Reshaping a nanobody against a CheY-like receiver domain

The target is a CheY-like receiver domain from Parafilimonas, a fold common in bacterial signalling.

Target sequence: MPVFKKALFVDDDVIAINISERLLTFNGFAEEVVAKTDGEQAKAFLLHNKADLPDIIFVDLYMSIMSGVEFIKWLNTWQAKENLHVPVYVLSSSMSIDDFNLVSKHQISGYIVKPLTSGHLKEITTKHANKLHHFLKLY

Starting nanobody: QVQLVESGGALVQPGGSLRLSCAASGFTLSSYISRWYRQAPGKEREWVAGMDKDPSYTSYEDSVKGRFTISRDDARNTVYLQMNSLKPEDTAVYYCNVLGTVSYWGQGTQVTVSS

In silico complex, binder last:
Amino acid sequence: MPVFKKALFVDDDVIAINISERLLTFNGFAEEVVAKTDGEQAKAFLLHNKADLPDIIFVDLYMSIMSGVEFIKWLNTWQAKENLHVPVYVLSSSMSIDDFNLVSKHQISGYIVKPLTSGHLKEITTKHANKLHHFLKLY
Amino acid sequence: QVQLVESGGALVQPGGSLRLSCAASGFTLSSYISRWYRQAPGKEREWVAGMDKDPSYTSYEDSVKGRFTISRDDARNTVYLQMNSLKPEDTAVYYCNVLGTVSYWGQGTQVTVSS
Repeated sequence: MPVFKKALFVDDDVIAINISERLLTFNGFAEEVVAKTDGEQAKAFLLHNKADLPDIIFVDLYMSIMSGVEFIKWLNTWQAKENLHVPVYVLSSSMSIDDFNLVSKHQISGYIVKPLTSGHLKEITTKHANKLHHFLKLY
Repeated sequence: QVQLVESGGALVQPGGSLRLSCAASGFTLSSYISRWYRQAPGKEREWVAGMDKDPSYTSYEDSVKGRFTISRDDARNTVYLQMNSLKPEDTAVYYCNVLGTVSYWGQGTQVTVSS
């Protein structure tokens, strides 16, 4: 049984998307993975699907159309307004001081230096164990 | 058994100083980005300060720059917020947060600045 019902993965690198989709499904991490290639598409998806939101979001920090930082700012505001609490995990190719400055002040659930690994997924699964217990009882 | 426990919140007069502590157990603070947030009555929780895994890299919200200092004691597995020149608008519940692959929150400590 998958850990999460639906994961949203936002990254403008199609190769990274394909690898990550396989990783999430192969490890039994998510039943469904929805991929979007920019922040505007991810925003539109969330607004259009408020009745069936993802259980977890992964977003790449650097994207050409609505950057990861811009998307996170919007998402933080939108979730607060709607009283939503979907966890958000940021992906970056580096641990630069600029990345620290961008992510330090935003509400995010975690920060992962790429590549996303089975080890990262295990840490996330452990963190969400109480939610997973409730989720498993429903199946 | 990951836990963050804030302490040091108090009632202080304007212009006073206060040091908040956040003790971590079940994990090593130096492996995480450490952050302080606050939430005033009727307002959204807002970011106050952050410290990278490397403690020489810190960042502050504009209204607290020069007054607040985040620091970390690795031997005690504790992160601090030193608050000087306190103002009534600093009145809030202060929350400790750590950010790595996953994040953890404390339950908060009340700071009240009142004349």

The site combines an exposed strand around target Ser109 to Ile112 with flanking helices, one bearing Ile97, Phe100 and Ser104, the other His120, Glu123 and Lys127. The nanobody's CDR3 runs along the strand, while CDR1 and CDR2 face the Phe100 helix. Numbering is sequential along each chain, not by an antibody scheme.

Every structure and binding effect here is a computational prediction, with nothing measured. Each mutant is compared with the baseline, the best design so far.

1. The L99Q, S103D mutant ranks far worse, with no reliable pose. Binder Leu99 rests on target Ile108, Gly110 and Tyr111, while binder Ser103 hydrogen-bonds to the target backbone at Ser109 and Lys127. Putting a polar glutamine on a greasy patch could be costly, but either edit might be responsible.

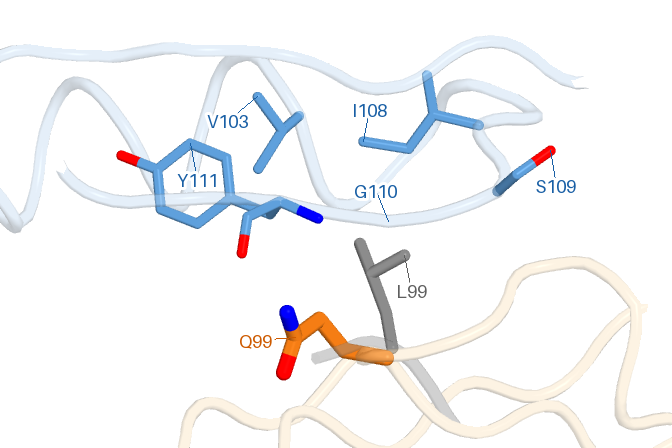
L99Q near target Ile108, Gly110 and Tyr111, overlaid on the baseline pose, with the old side chain gray, the new one orange and the target blue. Throughout, dashed lines are the polar contacts of just the one model drawn; a bond that most other predictions lack is treated as absent in the text.

2. G100F with Y104F is predicted to impair binding severely. Binder Gly100 pairs backbone to backbone with target Tyr111, and binder Tyr104 lies against target Lys127. The mutant cannot be placed confidently; a ring replacing glycine may crowd the strand, though the lost hydroxyl could also matter.

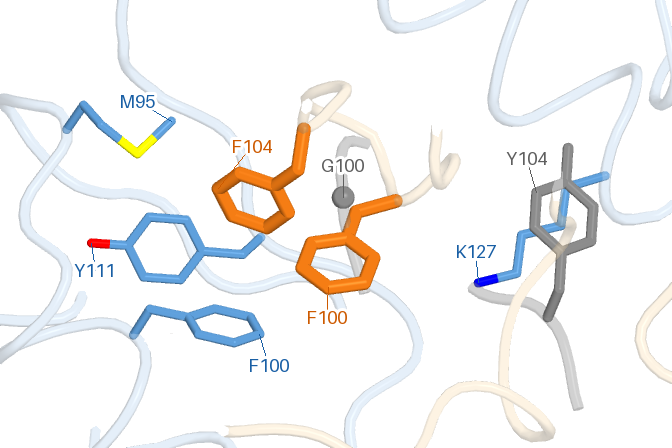
G100F and Y104F with target Met95, Phe100, Tyr111 and Lys127.

3. D52Y with G100N ranks better and becomes the baseline. Binder Asp52 packed only on target Phe100; tyrosine also covers Met95 and Ile97 and hydrogen-bonds to the Met95 backbone. Binder Asn100 keeps the pairing with target Tyr111, while binder Ser59 slips off target Phe100. An aromatic ring plausibly suits this hydrophobic surface better than a carboxylate, although the edits are not separated.

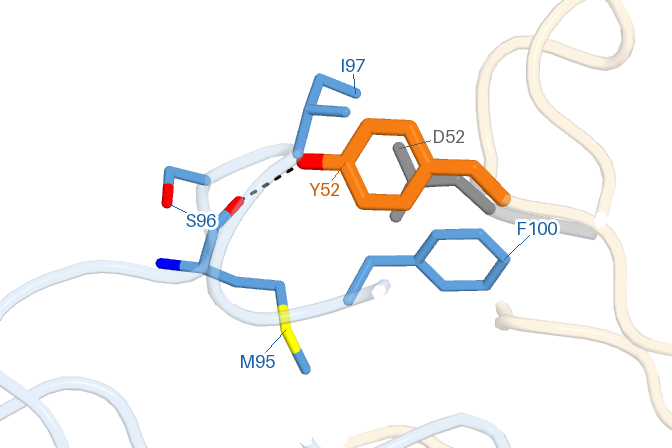
D52Y with target Met95, Ser96, Ile97 and Phe100.

4. For N100I with T101S, the predicted effect is strongly negative. In the baseline, binder Asn100 holds target Tyr111 and binder Thr101 sits against target His120 and Glu123. No convincing pose remains. Branching close to the paired backbone, or losing threonine's methyl group, might be to blame.

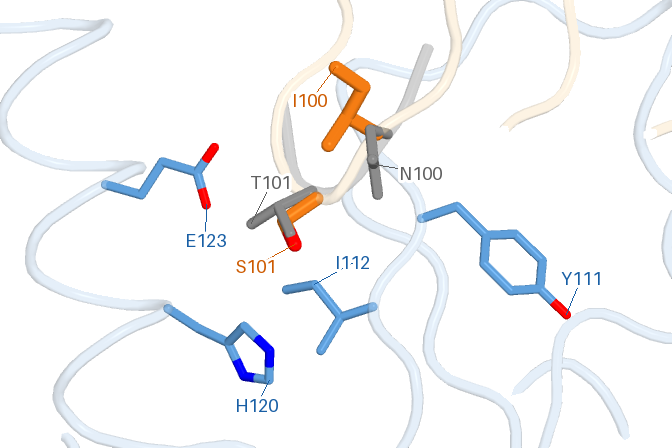
N100I and T101S with target Tyr111, Ile112, His120 and Glu123.

5. T101Q with S103D leaves predicted affinity essentially unchanged, so the baseline stays. Binder Gln101 keeps target His120 but loses Glu123. Binder Asp103 retains its main-chain bonds and trades serine's side-chain bond to target Ser109 for a salt bridge with Lys127, while binder Tyr52 loses its packing on target Met95. Gains and losses may cancel. Since Asp103 is tolerated here, L99Q looks the likelier culprit in the first mutant.

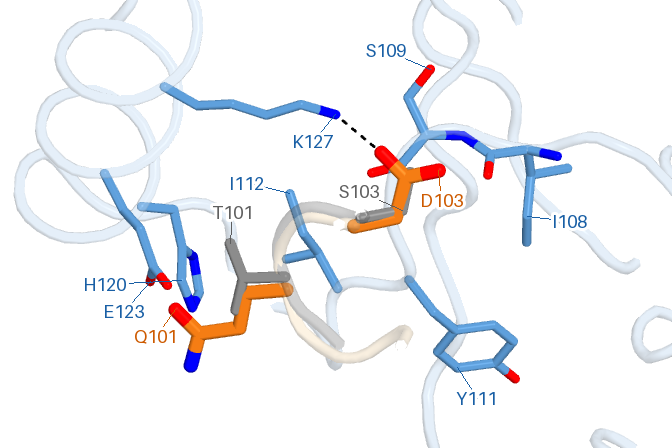
T101Q and S103D with target Ser109, His120, Glu123 and Lys127.

6. The I33V, Y52E mutant is a much poorer predicted binder and has no dependable pose. Binder Ile33 and Tyr52 both cover target Met95 and Phe100. Shortening one and making the other acidic probably strips away hydrophobic cover.

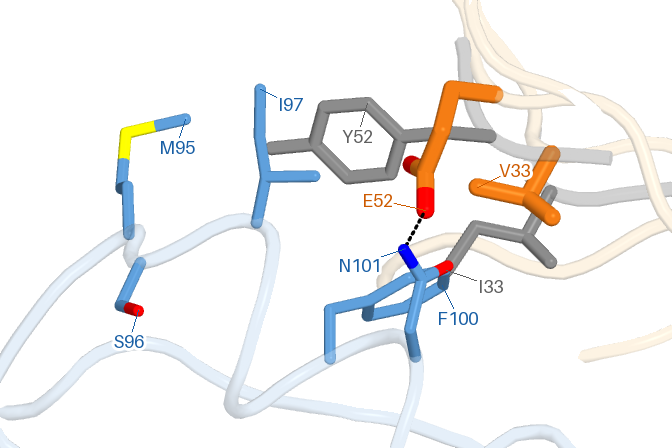
I33V and Y52E with target Met95, Ile97 and Phe100.

7. T101N alone lowers predicted affinity. Where threonine packed on target His120 and Glu123, asparagine packs on Ile112 and His120, hydrogen-bonds to Glu123 and pairs with the Tyr111 backbone. These apparently richer contacts do not explain the decline.

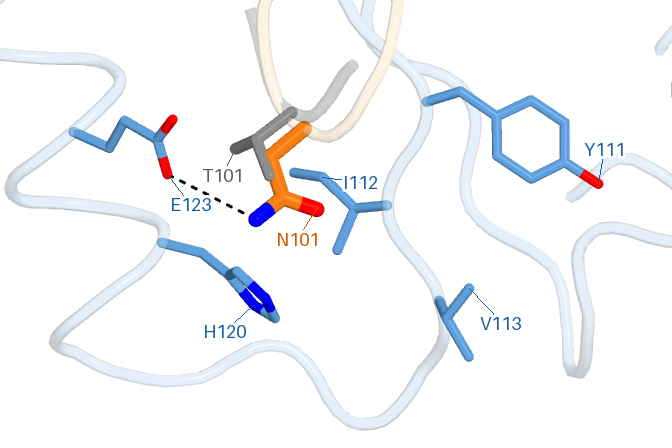
T101N with target Tyr111, Ile112, His120 and Glu123.

8. Y57N with S59Y ranks much worse, and its placement is uncertain. Binder Tyr57 leans on target Ile97, whereas binder Ser59 only grazes target Phe100 and Ser104. The pair removes an established aromatic contact and adds a ring where there may be little room.

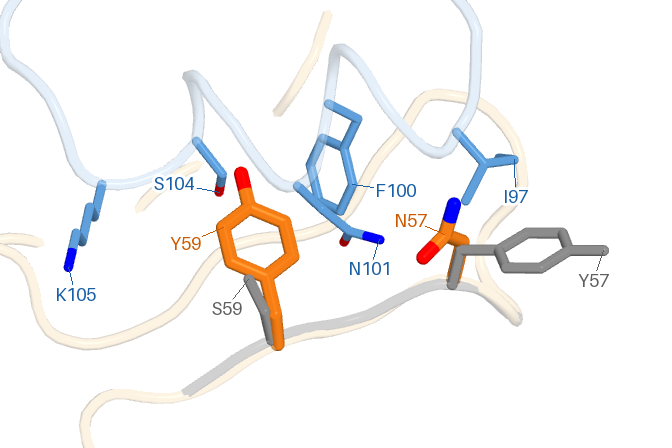
Y57N and S59Y overlaid on the baseline pose, near target Ile97, Phe100 and Ser104.

9. G50L with T101N has a negative predicted effect. Binder Gly50 scarcely reached the target; leucine packs on target Ser104. Binder Asn101 contacts target Ile112 and bonds to Glu123, but threonine's packing on His120 is gone. Elsewhere, binder Leu99 gains target Phe100, while binder Ile33 and Tyr52 lose packing on target Met95, and binder Val102 on target Lys127. T101N already ranked worse alone, so leucine's own effect is unclear.

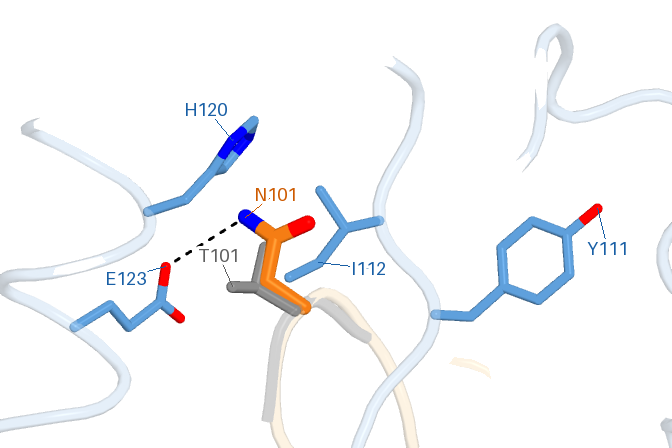
T101N in this double mutant, with target Tyr111, Ile112, His120 and Glu123.

10. With G50K and N100L, predicted affinity is far lower and no trustworthy pose emerges. Binder Gly50 sits just off target Phe100 and Ser104, where a long, charged lysine may be hard to bury. Binder position 100, which pairs with target Tyr111, changes too, so the cause is not isolated.

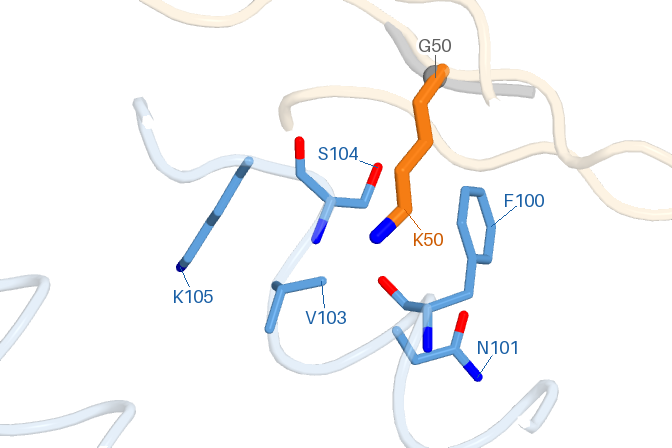
G50K overlaid on the baseline pose, near target Phe100, Val103 and Ser104.

11. K53L alone ranks worse. Binder Lys53 has no consistent target contact, and leucine merely brushes target Met95. The contacts offer little explanation, though a largely exposed position may prefer a polar side chain.

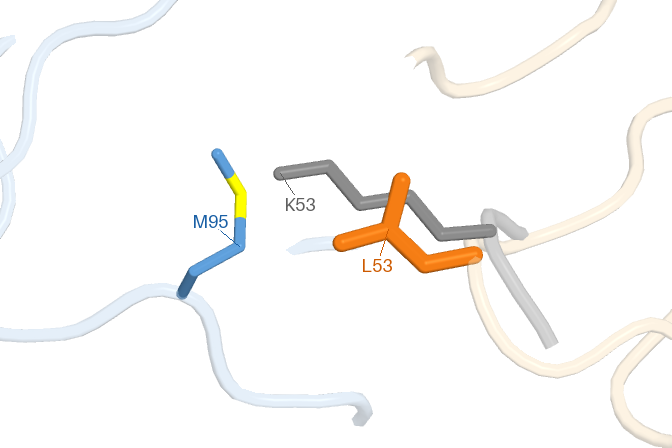
K53L with target Met95.

12. S103W is predicted to impair binding sharply, leaving no credible pose. Binder Ser103 nestles against target Ser109, bonding to its backbone through both main chain and hydroxyl. Tryptophan lacks that hydroxyl and is probably too large for this spot, where the compact aspartate was accommodated.

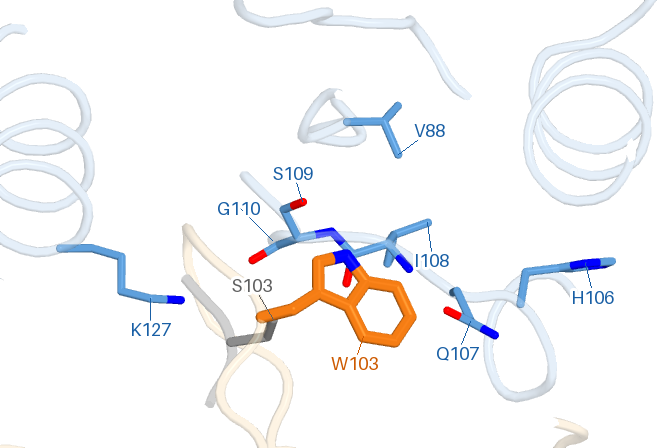
S103W overlaid on the baseline pose, near target Ile108, Ser109 and Lys127.

13. I33F with N100L is predicted to improve binding, and both edits are carried forward. Binder Phe33 keeps isoleucine's contacts with target Met95 and Phe100 and extends to Val103 and Tyr111, apparently filling the hydrophobic patch more completely. Binder Leu100 preserves the backbone pairing with target Tyr111. Binder Tyr52 gains a bond to the target Ile97 backbone, while binder Ser103 loses its side-chain bond to target Ser109. The credit cannot be divided, but leucine's acceptance here points to G50K as the problem in mutant 10.

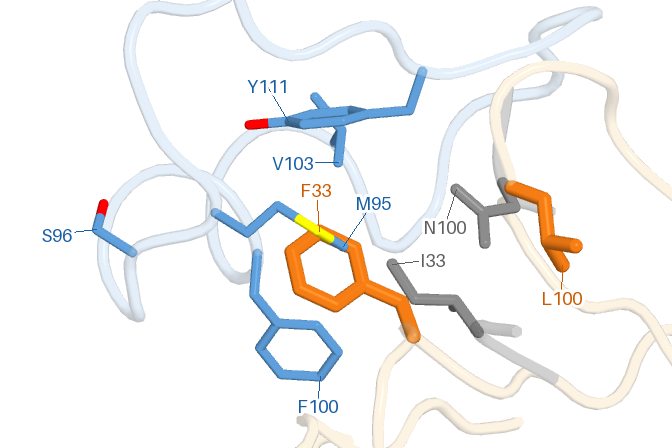
I33F and N100L with target Met95, Phe100, Val103 and Tyr111.

14. R35M gives higher predicted affinity and sets the new baseline. Binder Arg35 hydrogen-bonded to the target backbone at Val103, Ser104 and His106; methionine keeps only the packing on Ser104. Binder Tyr37 gains a bond to the target Gln107 backbone, and binder Ser59 loses one to target Ser104. Arginine's bonds may not have repaid the cost of burying its charge.

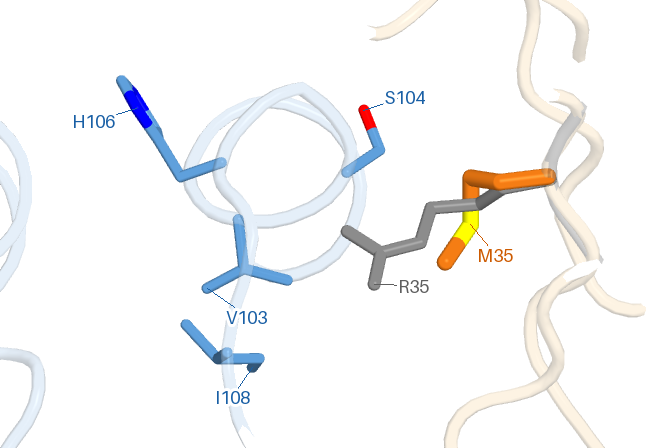
R35M with target Val103, Ser104 and His106.

15. K53L with T101N ranks far worse. Binder Lys53 now packs on target Met95, which leucine hardly reaches. Binder Asn101 keeps threonine's hydrogen bonds but loses packing on target Ile112 and Glu123. Binder Leu99 and Leu100 gain some packing, yet binder Phe33 leaves target Val103 and binder Tyr37 leaves target Gln107. Each edit was unfavorable alone, and their costs may add.

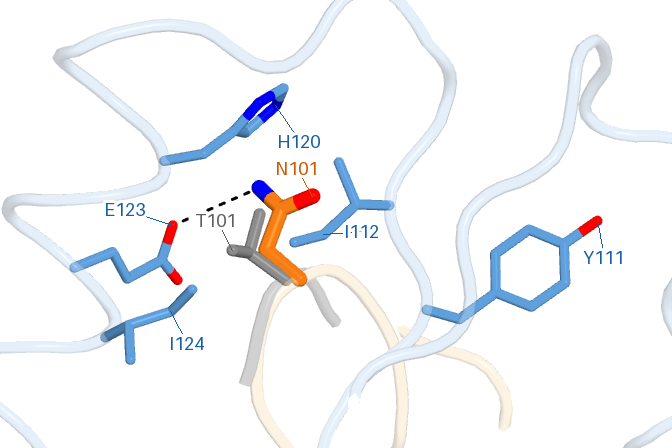
T101N with target Tyr111, Ile112, His120, Glu123 and Ile124.

16. The predicted effect of K53Y with S103L is strongly negative, with no well-defined pose. The edits replace binder Lys53 beside target Met95, and binder Ser103, which bonds to the target backbone at Ile108 and Ser109. As with tryptophan, hydrophobic bulk at 103 may obstruct strand pairing, though Tyr53 could contribute.

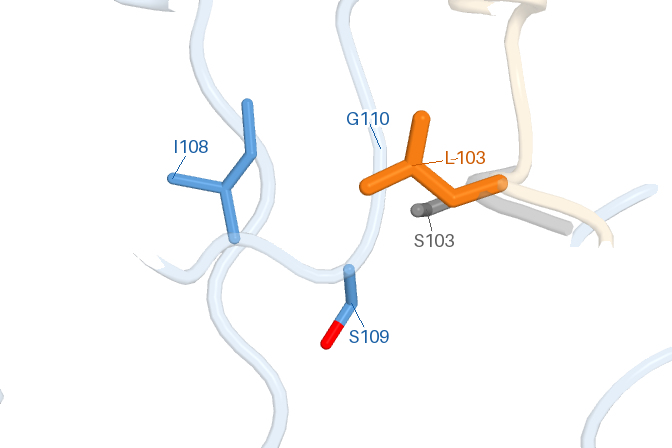
S103L with target Ile108, Ser109 and Gly110.

17. K53L with L100G makes a far poorer predicted binder. Binder Leu53 still packs on target Met95, and binder Gly100 still pairs with target Tyr111. As in mutant 15, binder Leu99 gains target Gly110 and Tyr111, while binder Phe33 and Tyr37 lose target Val103 and Gln107, respectively. The shared K53L may cause this shift, and glycine might also loosen CDR3.

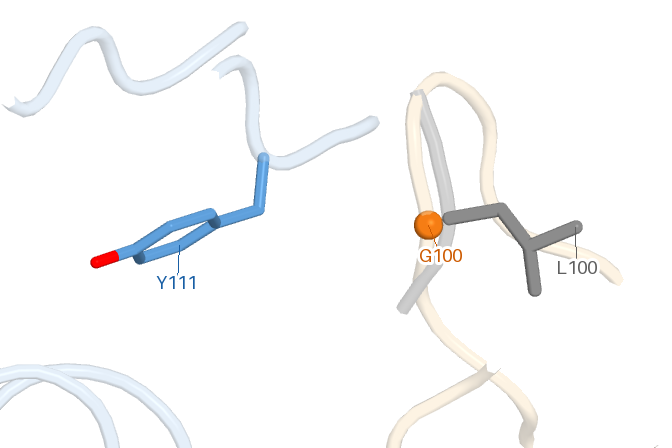
L100G with target Tyr111.

The best design is mutant 14, carrying I33F, R35M, D52Y and G100L relative to the start. It ranks far better than the starting nanobody, and its predicted interface is moderately confident.

Final nanobody: QVQLVESGGALVQPGGSLRLSCAASGFTLSSYFSMWYRQAPGKEREWVAGMYKDPSYTSYEDSVKGRFTISRDDARNTVYLQMNSLKPEDTAVYYCNVLLTVSYWGQGTQVTVSS

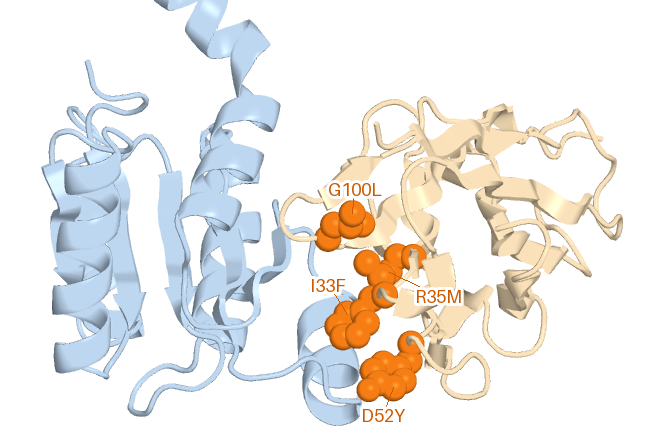
The final complex, with the target pale blue, the binder pale orange and side chains that differ from the start as orange spheres.

The predictions favor a binder that pairs CDR3 with the target's Ser109 to Tyr111 strand and covers the hydrophobic surface around target Met95, Ile97 and Phe100. For that cover, they favor aromatics at binder positions 33, 52 and 57, with neutral methionine over arginine at 35. In CDR3, they favor leucine at 99 and 100, threonine over asparagine at 101, and a small polar residue at 103, although the preferences at 33, 52, 57, 99 and 100 rest on paired edits. They argue against bulk at binder 103, leucine in place of Lys53 and, more tentatively, charge at 50 or 52. Extra hydrogen bonds alone do not ensure higher predicted affinity.